Scientist: Which surface does this antibody Fv cover on its target, a toxin from Hymenobacteraceae?

Target: MPTLKEVEAFLEALHLKLAFQEVHFIYRPEYISAYAELYTWGYPPNELTKIIKELTPENYSEGPIEDTQNIPSKGQLWIFGKKIGPKYKTNSKKKVEYYIKVQIGYENDKIICISFHPSKFAMKYPNLV

Starting design: VH: QVQLQQSGPEVVKPGASVKMSCKASGYTFTDYFMHWVRQKPGQGLDWIGYINPDDGNTDYDEKFKGKATLTSDTSTSTAYMELSSLRSEDTAVYYCARVLEEDAAGGTFDYWGQGTLVTVSS VL: DIVMTQSPDSLAVSLGERVTMNCKSSQSSNQELLLFKLLAWYQQKPGQSPKLLIYWGSKRASGVPDRFSGSGSGTDFTLTISSVQAEDVAVYYCQQFFDRITFGGGTKLEIK

Predicted structure:
């Protein structure tokens, strides 16, 4: 399990790279409706990118995990959690815990969001005070 | 019941500006984005942009940047669009439209105003 | 910008006929499934404002008869009217909000 400083280092690298590129989202068929719902909540891709930029070590949940499903491996997978609700109705009590899996590519420094969807289980936050 | 009541028709000369209104009733004005759509005579629909009445944030289709300005007044539940530097090709009906409740900040419109005809005539 | 191309431009049918009209997106990426979920159809009767018929690709808006349905495959989307009624005379527009908002050019439906 990474130290707090290692999580901070990853997030600093992520935020620095996001100054110069967009996040590349992977739209898996089983989660298309979740992305569509985020659109209707006021979270098109540029707003999801802002959420990713706002992640802190308290949002860290799991990783780094080596990405073995891509050939060649694209990088390590980092998993974060965040409660997200409709942006349009700012006093809404409807908040959903989102599972956010991101990667910085080994060779091209491309930022890829592998997963951005409601979590099926309560997530653990090792750095939450 | 939800209603969007738009201001009356305008006849103006080229180079002029016009400011039209869209008064909302029957719902909480700040809970829904307000969009504006142009329809030229005998033609289809062109999206202009939106305003979020809650925070004043706007976005515009590229061809309307610098042409259209969207504002709102939450105390009167009224959205406004100002069109500047009008030309004859700006002659059209202009609609305000509210996003669908299920699409709170999306781009699907379940209520439309009756439209404001702007005629630009030399 | 995503261009939405509708076909045919117009059609005339008899009462009770099944009608299909098409909408094609210029978007050709692996995001086609999401594009369909962010697709809507509108009906505009002569002299009236547009009226929402279908949203999220296939969900009927409130008060819309079940003879209206929406479907899609790839970048091709279809509005179907299973049995055309006299009050269905209108222009029909598709609309995407995946990347900003664009409408198709419309399909005019007439009764023979």
């Amino acid at each position: 399990m990474p130290t707090l400083k290692e999580v901070e280092a990853f997030l600093e690298a992520l935020h620095l790279k996001l100054a110069f590129q967009e996040v590349h989202f992977i739209y898996r068929p089983e989660y298309i409706s979740a992305y569509a719902e985020l659109y209707t909540w006021g979270y098109p891709p540029n707003e999801l990118t802002k959420i990713i930029k706002e992640l802190t070590p308290e949002n860290y949940s799991e990783g780094p995990i080596e990405d073995t499903q891509n050939i060649p491996s694209k990088g390590q997978l980092w998993i974060f959690g965040k409660k997200i609700g409709p942006k349009y109705k700012t006093n809404s009590k409807k908040k959903v815990e989102y599972y956010i899996k991101v990667q910085i590519g080994y060779e091209n420094d491309k930022i890829i969001c592998i997963s951005f969807h409601p979590s099926k289980f309560a997530m653990k936050y090792p750095n939450l005070v | 019941q939800v209603q969007l009541q738009q201001s009356g028709p305008e006849v103006v000369k080229p180079g002029a500006s016009v400011k039209m209104s869209c008064k909302a009733s029957g719902y909480t004005f700040t809970d829904y984005f307000m969009h504006w759509v142009r329809q030229k005579p005998g033609q289809g629909l062109d999206w202009i942009g939106y305003i979020n009445p809650d925070d004043g944030n706007t976005d515009y289709d590229e061809k309307f940047k610098g042409k259209a300005t969207l504002t709102s007044d939450t105390s009167t539940s009224t959205a406004y669009m100002e069109l500047s530097s009008l030309r004859s090709e700006d002659t059209a009906v202009y609609y305000c439209a509210r996003v669908l409740e299920e699409d709170a900040a999306g781009g699907t419109f379940d209520y439309w105003g009756q439209g404001t005809l702007v005629t630009v005539s030399s | 910008d995503i261009v939405m191309t509708q076909s045919p431009d117009s059609l005339a049918v008899s009462l009770g006929e099944r009608v299909t009209m098409n909408c094609k997106s210029s978007q050709s990426s692996n995001q086609e499934l999401l594009l369909f979920k962010l697709l809507a159809w509108y009906q505009q009767k002569p002299g009236q404002s547009p009226k929402l018929l279908i949203y999220w690709g296939s969900k009927r808006a409130s008060g819309v008869p079940d003879r209206f349905s929406g479907s899609g495959s790839g970048t091709d989307f279809t509005l179907t009217i299973s049995s055309v009624q006299a009050e269905d005379v209108a222009v029909y527009y598709c609309q995407q909000f995946f990347d900003r908002i664009t409408f198709g050019g419309g399909t005019k439906l007439e009764i023979k």

Colleague: It covers a helix running through Ile32, Ala36, Tyr39 and Thr40, plus neighbouring loops. The light chain lies along the helix, while the heavy chain meets Thr40 and Tyr88. Antibody residues carry H: or L:, target residues have no prefix, and numbering is sequential along each chain. All structures and binding effects here are computed, not measured.

Scientist: Where does H:Asp103Gly, in CDR-H3, land relative to the start?

Colleague: Above it in predicted binding, so it becomes the working design. Aspartate rests against Thr40, whereas glycine only grazes Thr40 and Tyr88. The pose shifts: H:Asp31 forms a salt bridge with Lys89 and H:Ala104 meets Thr40, although H:Glu101 nears the similarly charged Glu37. Glycine's flexibility may permit this resettling.

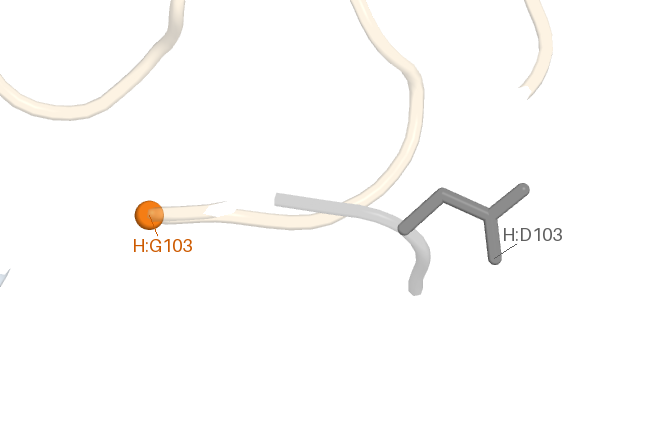
H:Asp103Gly is shown with the old binder overlaid on the new pose, old side chains in gray and new in orange, and no target residue (blue elsewhere) near enough to draw. In every panel, a dashed line is a polar contact in that particular model; the text follows the consensus of the predictions, so the two can differ.

Scientist: True or false: H:Phe33Ala, in CDR-H1, would favor binding.

Colleague: False; predicted binding is about the same, and phenylalanine stays. Its ring lies against Tyr88, while alanine makes no lasting contact, so that packing seems dispensable.

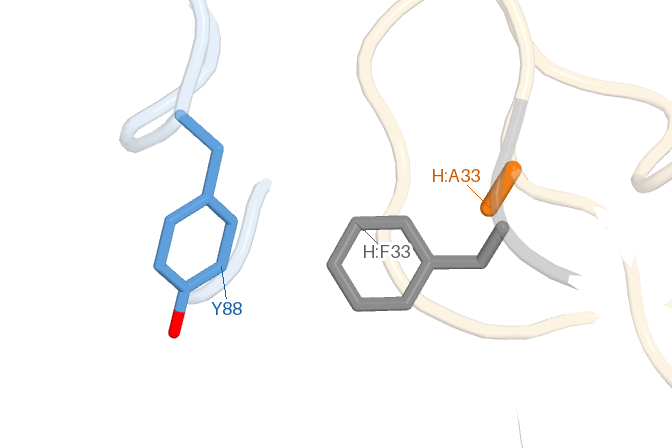
H:Phe33Ala is shown with target Tyr88.

Scientist: Would H:Phe33Ala with H:Gly103Ser be preferred?

Colleague: No, the working design is predicted to bind far better. The variant has no reliable pose, so its contacts are unknown. Since the alanine alone is tolerated, suspicion falls on serine or the combination.

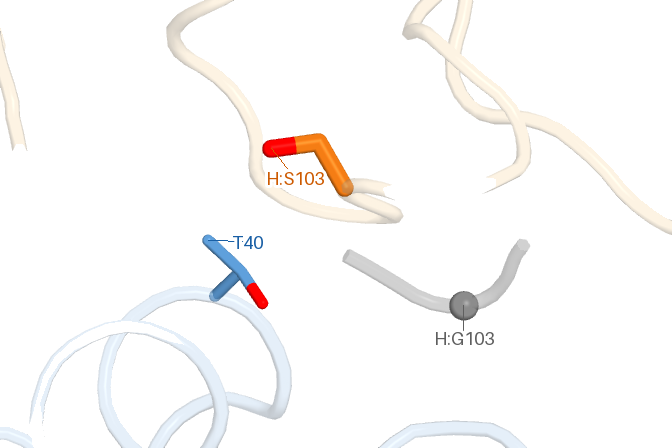
H:Gly103Ser is overlaid on the earlier pose, beside target Thr40.

Scientist: Does H:Ala104His with L:Lys37Ser leave binding intact?

Colleague: No, it severely impairs predicted binding, and no convincing pose emerges. Histidine may crowd Thr40, where alanine fits, and serine may lose lysine's reach to Ile32 and Ala36. Neither can be blamed individually.

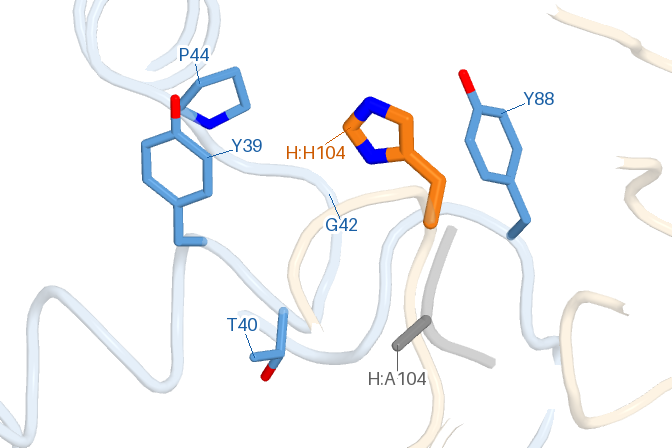
H:Ala104His is shown with target Tyr39, Thr40 and Tyr88.

Scientist: Where does L:Leu34Met, in CDR-L1, land?

Colleague: Far below the working design in predicted binding. Leucine nestles among Tyr27, Ile32, Tyr35, Ala36 and Tyr39; with methionine, the binder cannot be placed confidently. Both are hydrophobic, so leucine's branched shape probably matters.

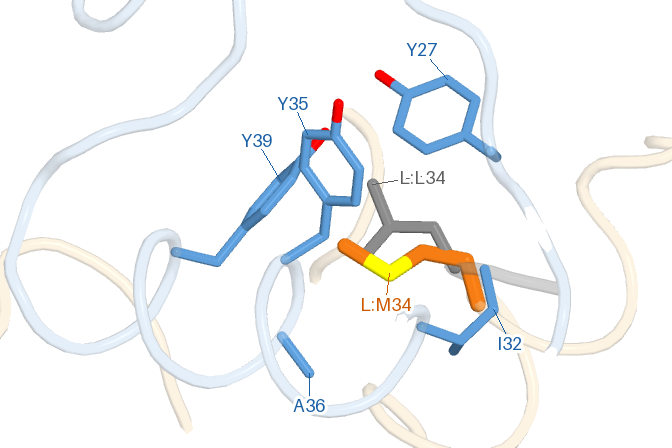
L:Leu34Met is shown among target Tyr27, Ile32, Tyr35, Ala36 and Tyr39.

Scientist: True or false: H:Ala104Gly would favor binding.

Colleague: True, as modelled, and it is carried forward. Alanine's packing against Thr40 gives way to glancing contact with Thr40, Trp41 and Tyr88. Meanwhile H:Glu101 leaves Glu37 and settles against Thr40, suggesting that a suppler loop relieves charge repulsion.

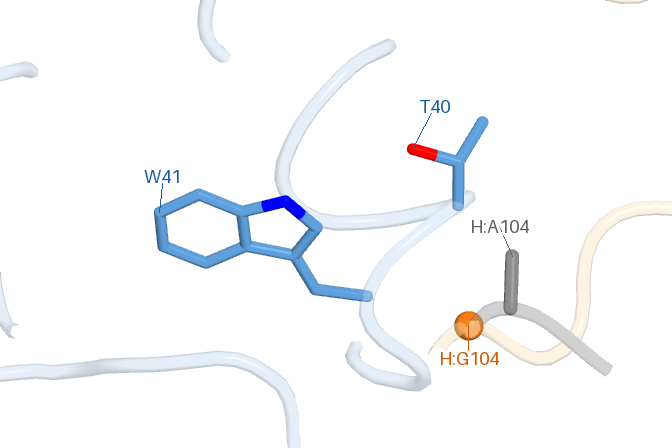
H:Ala104Gly is shown with target Thr40 and Trp41.

Scientist: Would H:Phe33Glu be preferred over the working design?

Colleague: No; neither is predicted to bind better, so phenylalanine remains. Glutamate only brushes Tyr88, and H:Asp31 loses its bridge to Lys89, but H:Asn52 now packs against Tyr88, perhaps compensating.

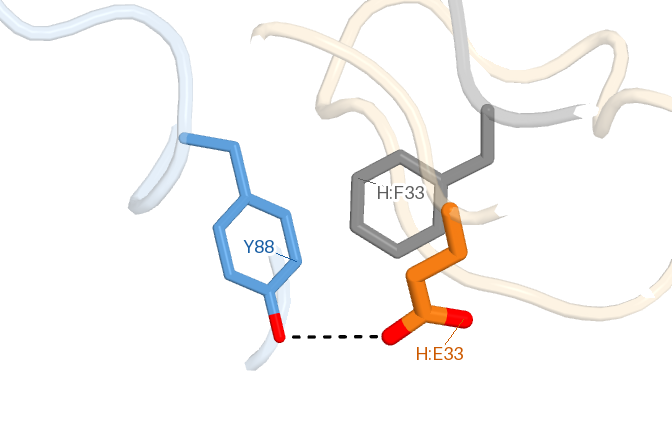
H:Phe33Glu is shown with target Tyr88.

Scientist: Does H:Gly103Ser alone leave binding intact?

Colleague: No, predicted binding falls sharply. In the working design, glycine makes a backbone-to-backbone hydrogen bond with Tyr88; serine yields no dependable pose. Even a small side chain may obstruct the shape this loop needs.

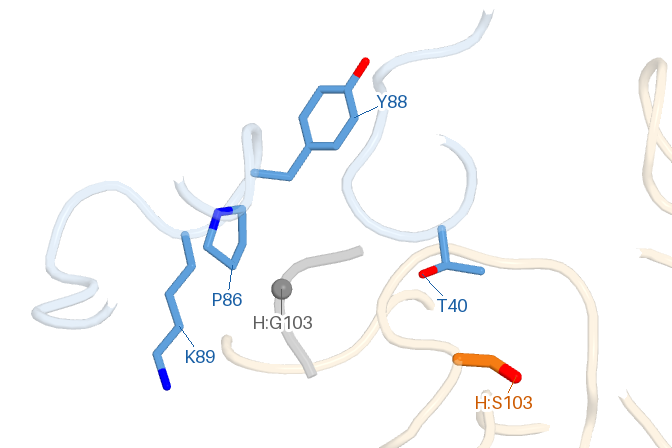
H:Gly103Ser is overlaid on the earlier pose, with target Thr40, Pro86, Tyr88 and Lys89.

Scientist: Where does the variant with H:Glu101Leu, H:Gly104Ser and L:Phe98Met land?

Colleague: Below the working design, by prediction. Leucine keeps the Thr40 packing, serine hydrogen-bonds to Thr40's backbone, and methionine preserves CDR-L3's contacts with Tyr39. However, H:Glu102 loses its salt bridge to Lys89, a possible cause that cannot be assigned to one mutation.

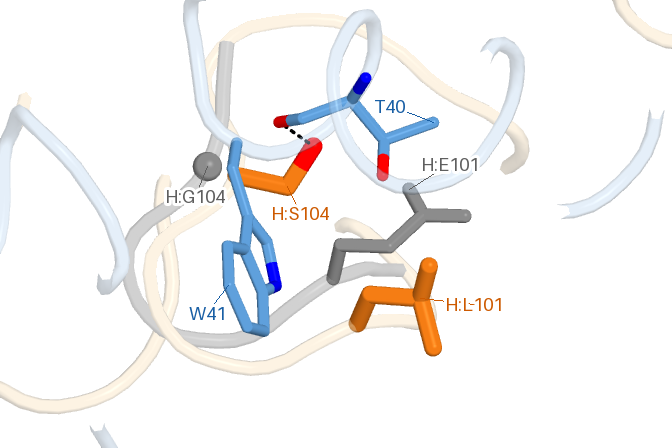
H:Gly104Ser and H:Glu101Leu are shown with target Thr40 and Trp41.

Scientist: True or false: H:Gly106Asp would favor binding.

Colleague: False; it is expected to disfavor binding. Either residue merely skims Thr40, but the H:Glu102 bridge to Lys89 disappears again. Extra negative charge may disturb this already acidic loop.

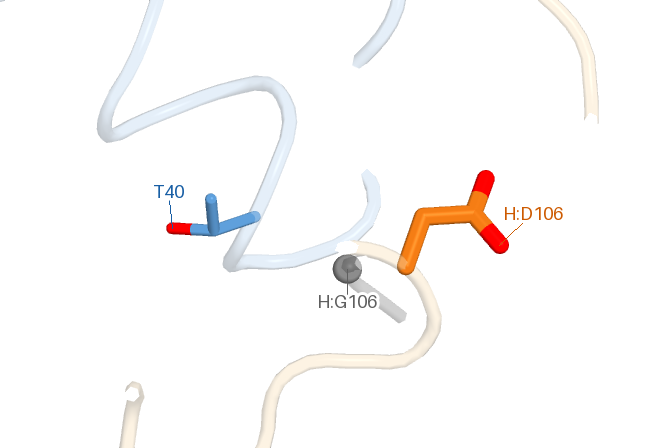
H:Gly106Asp is shown with target Thr40.

Scientist: Would H:Glu102Tyr with H:Ala105Val be preferred?

Colleague: Yes, it is predicted to bind better, and both mutations are kept. Tyrosine gives up the Lys89 salt bridge but lies against Pro86, Lys89 and Lys94 and hydrogen-bonds to Lys93's backbone. Aromatic rings suit proline and the hydrocarbon stems of lysines. Valine retains alanine's backbone bond to Thr40 and its packing against Tyr88. Elsewhere, H:Thr30 hydrogen-bonds to Lys89 and H:Asn52 to Tyr88's backbone, while H:Asp54 pairs with Lys89's charge. The credit belongs to the mutations jointly.

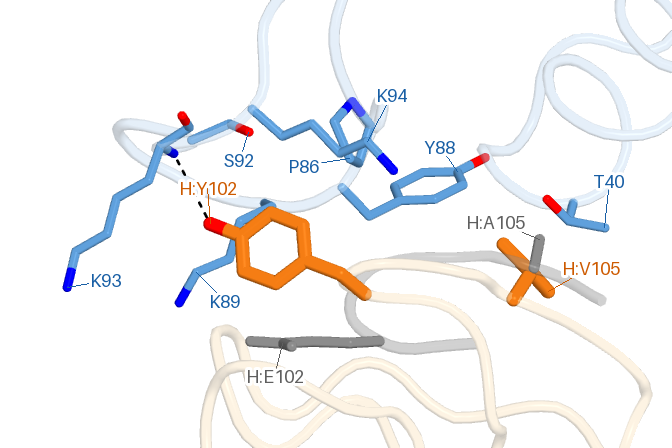
H:Glu102Tyr and H:Ala105Val are shown with target Thr40, Pro86, Tyr88, Lys89, Lys93 and Lys94.

Scientist: Does H:Val105Ser with L:Lys37Phe leave binding intact?

Colleague: No, it impairs modelled binding. Phenylalanine extends lysine's Ile32 contact to Ser33 and Ala36, but serine loses valine's backbone bond to Thr40 and its snug fit against Tyr88. H:Asp54 also loses its hydrogen bonds to Thr90. These losses plausibly outweigh the added helix packing.

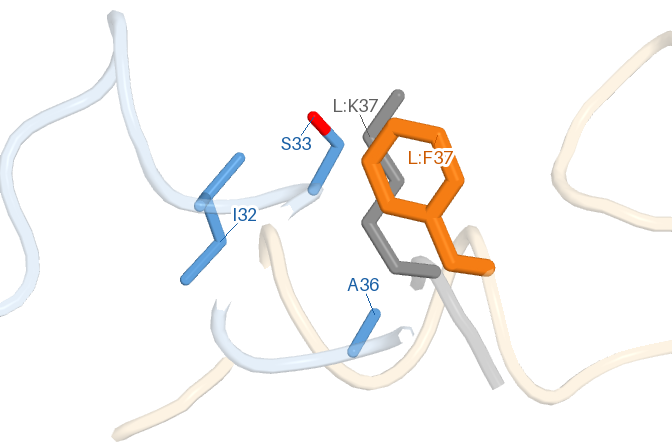
L:Lys37Phe is shown with target Ile32, Ser33 and Ala36.

Scientist: Where does the combination of H:Asp55Leu, H:Gly106Val and H:Thr108Ala land?

Colleague: Above the working design in predicted binding, so all three are carried forward. In CDR-H2, aspartate hardly reaches Tyr88, whereas leucine packs against Tyr88 and Thr90, whose ring and methyl group suit a nonpolar partner. H:Val106 still only grazes Thr40, and H:108 has no steady contact either way. H:Asp31 gains packing against Lys89 and H:Asp54 against Thr90, though H:Glu101 leaves Thr40 for the vicinity of Glu37. Leucine offers the most visible explanation, but its effect is not isolated.

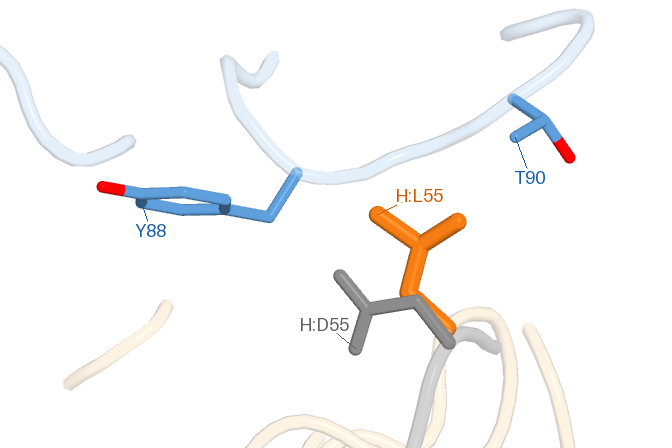
H:Asp55Leu is shown with target Tyr88 and Thr90.

Scientist: True or false: H:Phe33Tyr, H:Tyr102His and H:Val106Gly together would favor binding.

Colleague: False; they strongly disfavor predicted binding. Histidine keeps the backbone bond to Trp41 and the Lys94 contact, but loses Pro86, Lys89 and Lys93. H:Tyr33 scarcely meets Tyr88, H:106 remains marginal, and H:Asp31 loses a salt bridge to Lys93. Reduced coverage of the lysine-rich loop may be responsible.

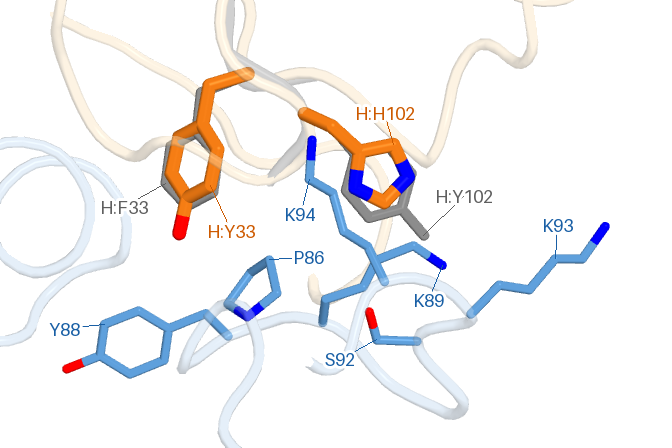
H:Tyr102His and H:Phe33Tyr are shown with target Pro86, Tyr88, Lys89, Lys93 and Lys94.

Scientist: Would H:Tyr102Ser with L:Leu33Gln and L:Leu38Ser be preferred?

Colleague: No, the working design is expected to bind far better. H:Ser102 replaces tyrosine's broad contacts with just a backbone hydrogen bond to Lys94. Glutamine preserves the packing against Pro29 and Ile32, but L:Ser38 loses Ala36 and Tyr39. Salt bridges from H:Asp31 to Lys93 and H:Asp54 to Lys89 also vanish, so the hold on both helix and loop appears to loosen.

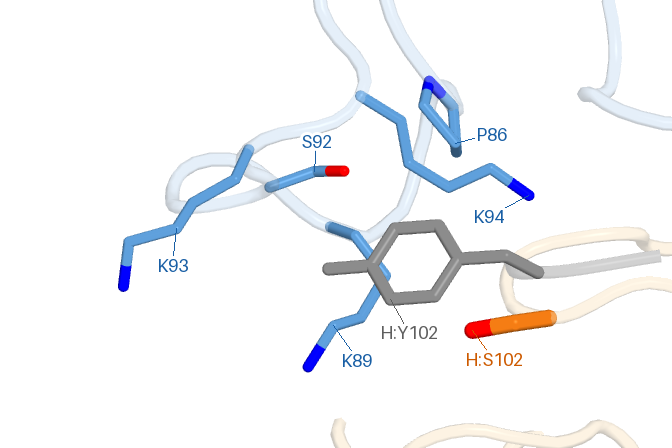
H:Tyr102Ser is shown with target Pro86, Lys89, Lys93 and Lys94.

Scientist: Does H:Gly103Lys leave binding intact?

Colleague: No, it greatly impairs computed binding. Where glycine lightly touches Thr40, Trp41 and Pro86, lysine presses against Pro86 and Lys89. Although L:Leu34 gains contact with Tyr27, H:Asp31 loses its bridges to Lys89 and Lys93. Given serine's result, losing glycine probably matters in itself, and positive charge may add to the cost.

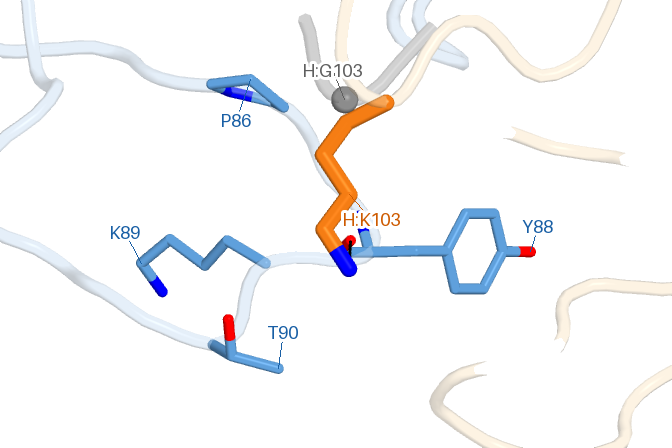
H:Gly103Lys is shown with target Pro86, Tyr88, Lys89 and Thr90.

Scientist: Which design is best overall?

Colleague: The one carrying H:Asp55Leu, H:Glu102Tyr, H:Asp103Gly, H:Ala104Gly, H:Ala105Val, H:Gly106Val and H:Thr108Ala, with the light chain unchanged. It is predicted to bind far better than the start, with a confidently modelled interface.

Final design: VH: QVQLQQSGPEVVKPGASVKMSCKASGYTFTDYFMHWVRQKPGQGLDWIGYINPDLGNTDYDEKFKGKATLTSDTSTSTAYMELSSLRSEDTAVYYCARVLEYGGVVGAFDYWGQGTLVTVSS VL: DIVMTQSPDSLAVSLGERVTMNCKSSQSSNQELLLFKLLAWYQQKPGQSPKLLIYWGSKRASGVPDRFSGSGSGTDFTLTISSVQAEDVAVYYCQQFFDRITFGGGTKLEIK

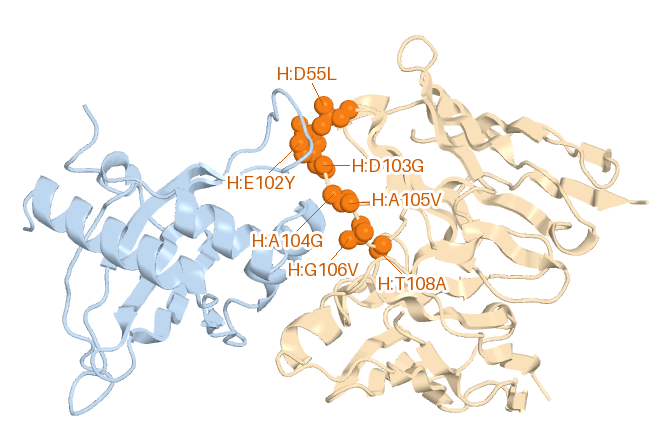
The final complex shows the target in pale blue and the binder in pale orange, with mutated side chains as orange spheres.

Scientist: What does this target want from a binder?

Colleague: Along the helix, the predictions favor nonpolar packing from L:Leu34, supported by L:Leu33, L:Leu38 and L:Phe98. In CDR-H3, they favor glycine at H:103 and H:104 and, judging from combined mutations, tyrosine at H:102 against the lysine-rich loop and a small hydrophobic residue at H:105, its backbone bonded to Thr40. The favored design also sets H:Leu55 against Tyr88 and Thr90, with acidic H:Asp31 and H:Asp54 facing the lysines.

H:33 tolerates alanine or glutamate as single mutations. The predictions argue against a side chain at H:103, methionine at L:34 and aspartate at H:106, and less certainly against bulk at H:104 or smaller polar residues at H:102, H:105 and L:38.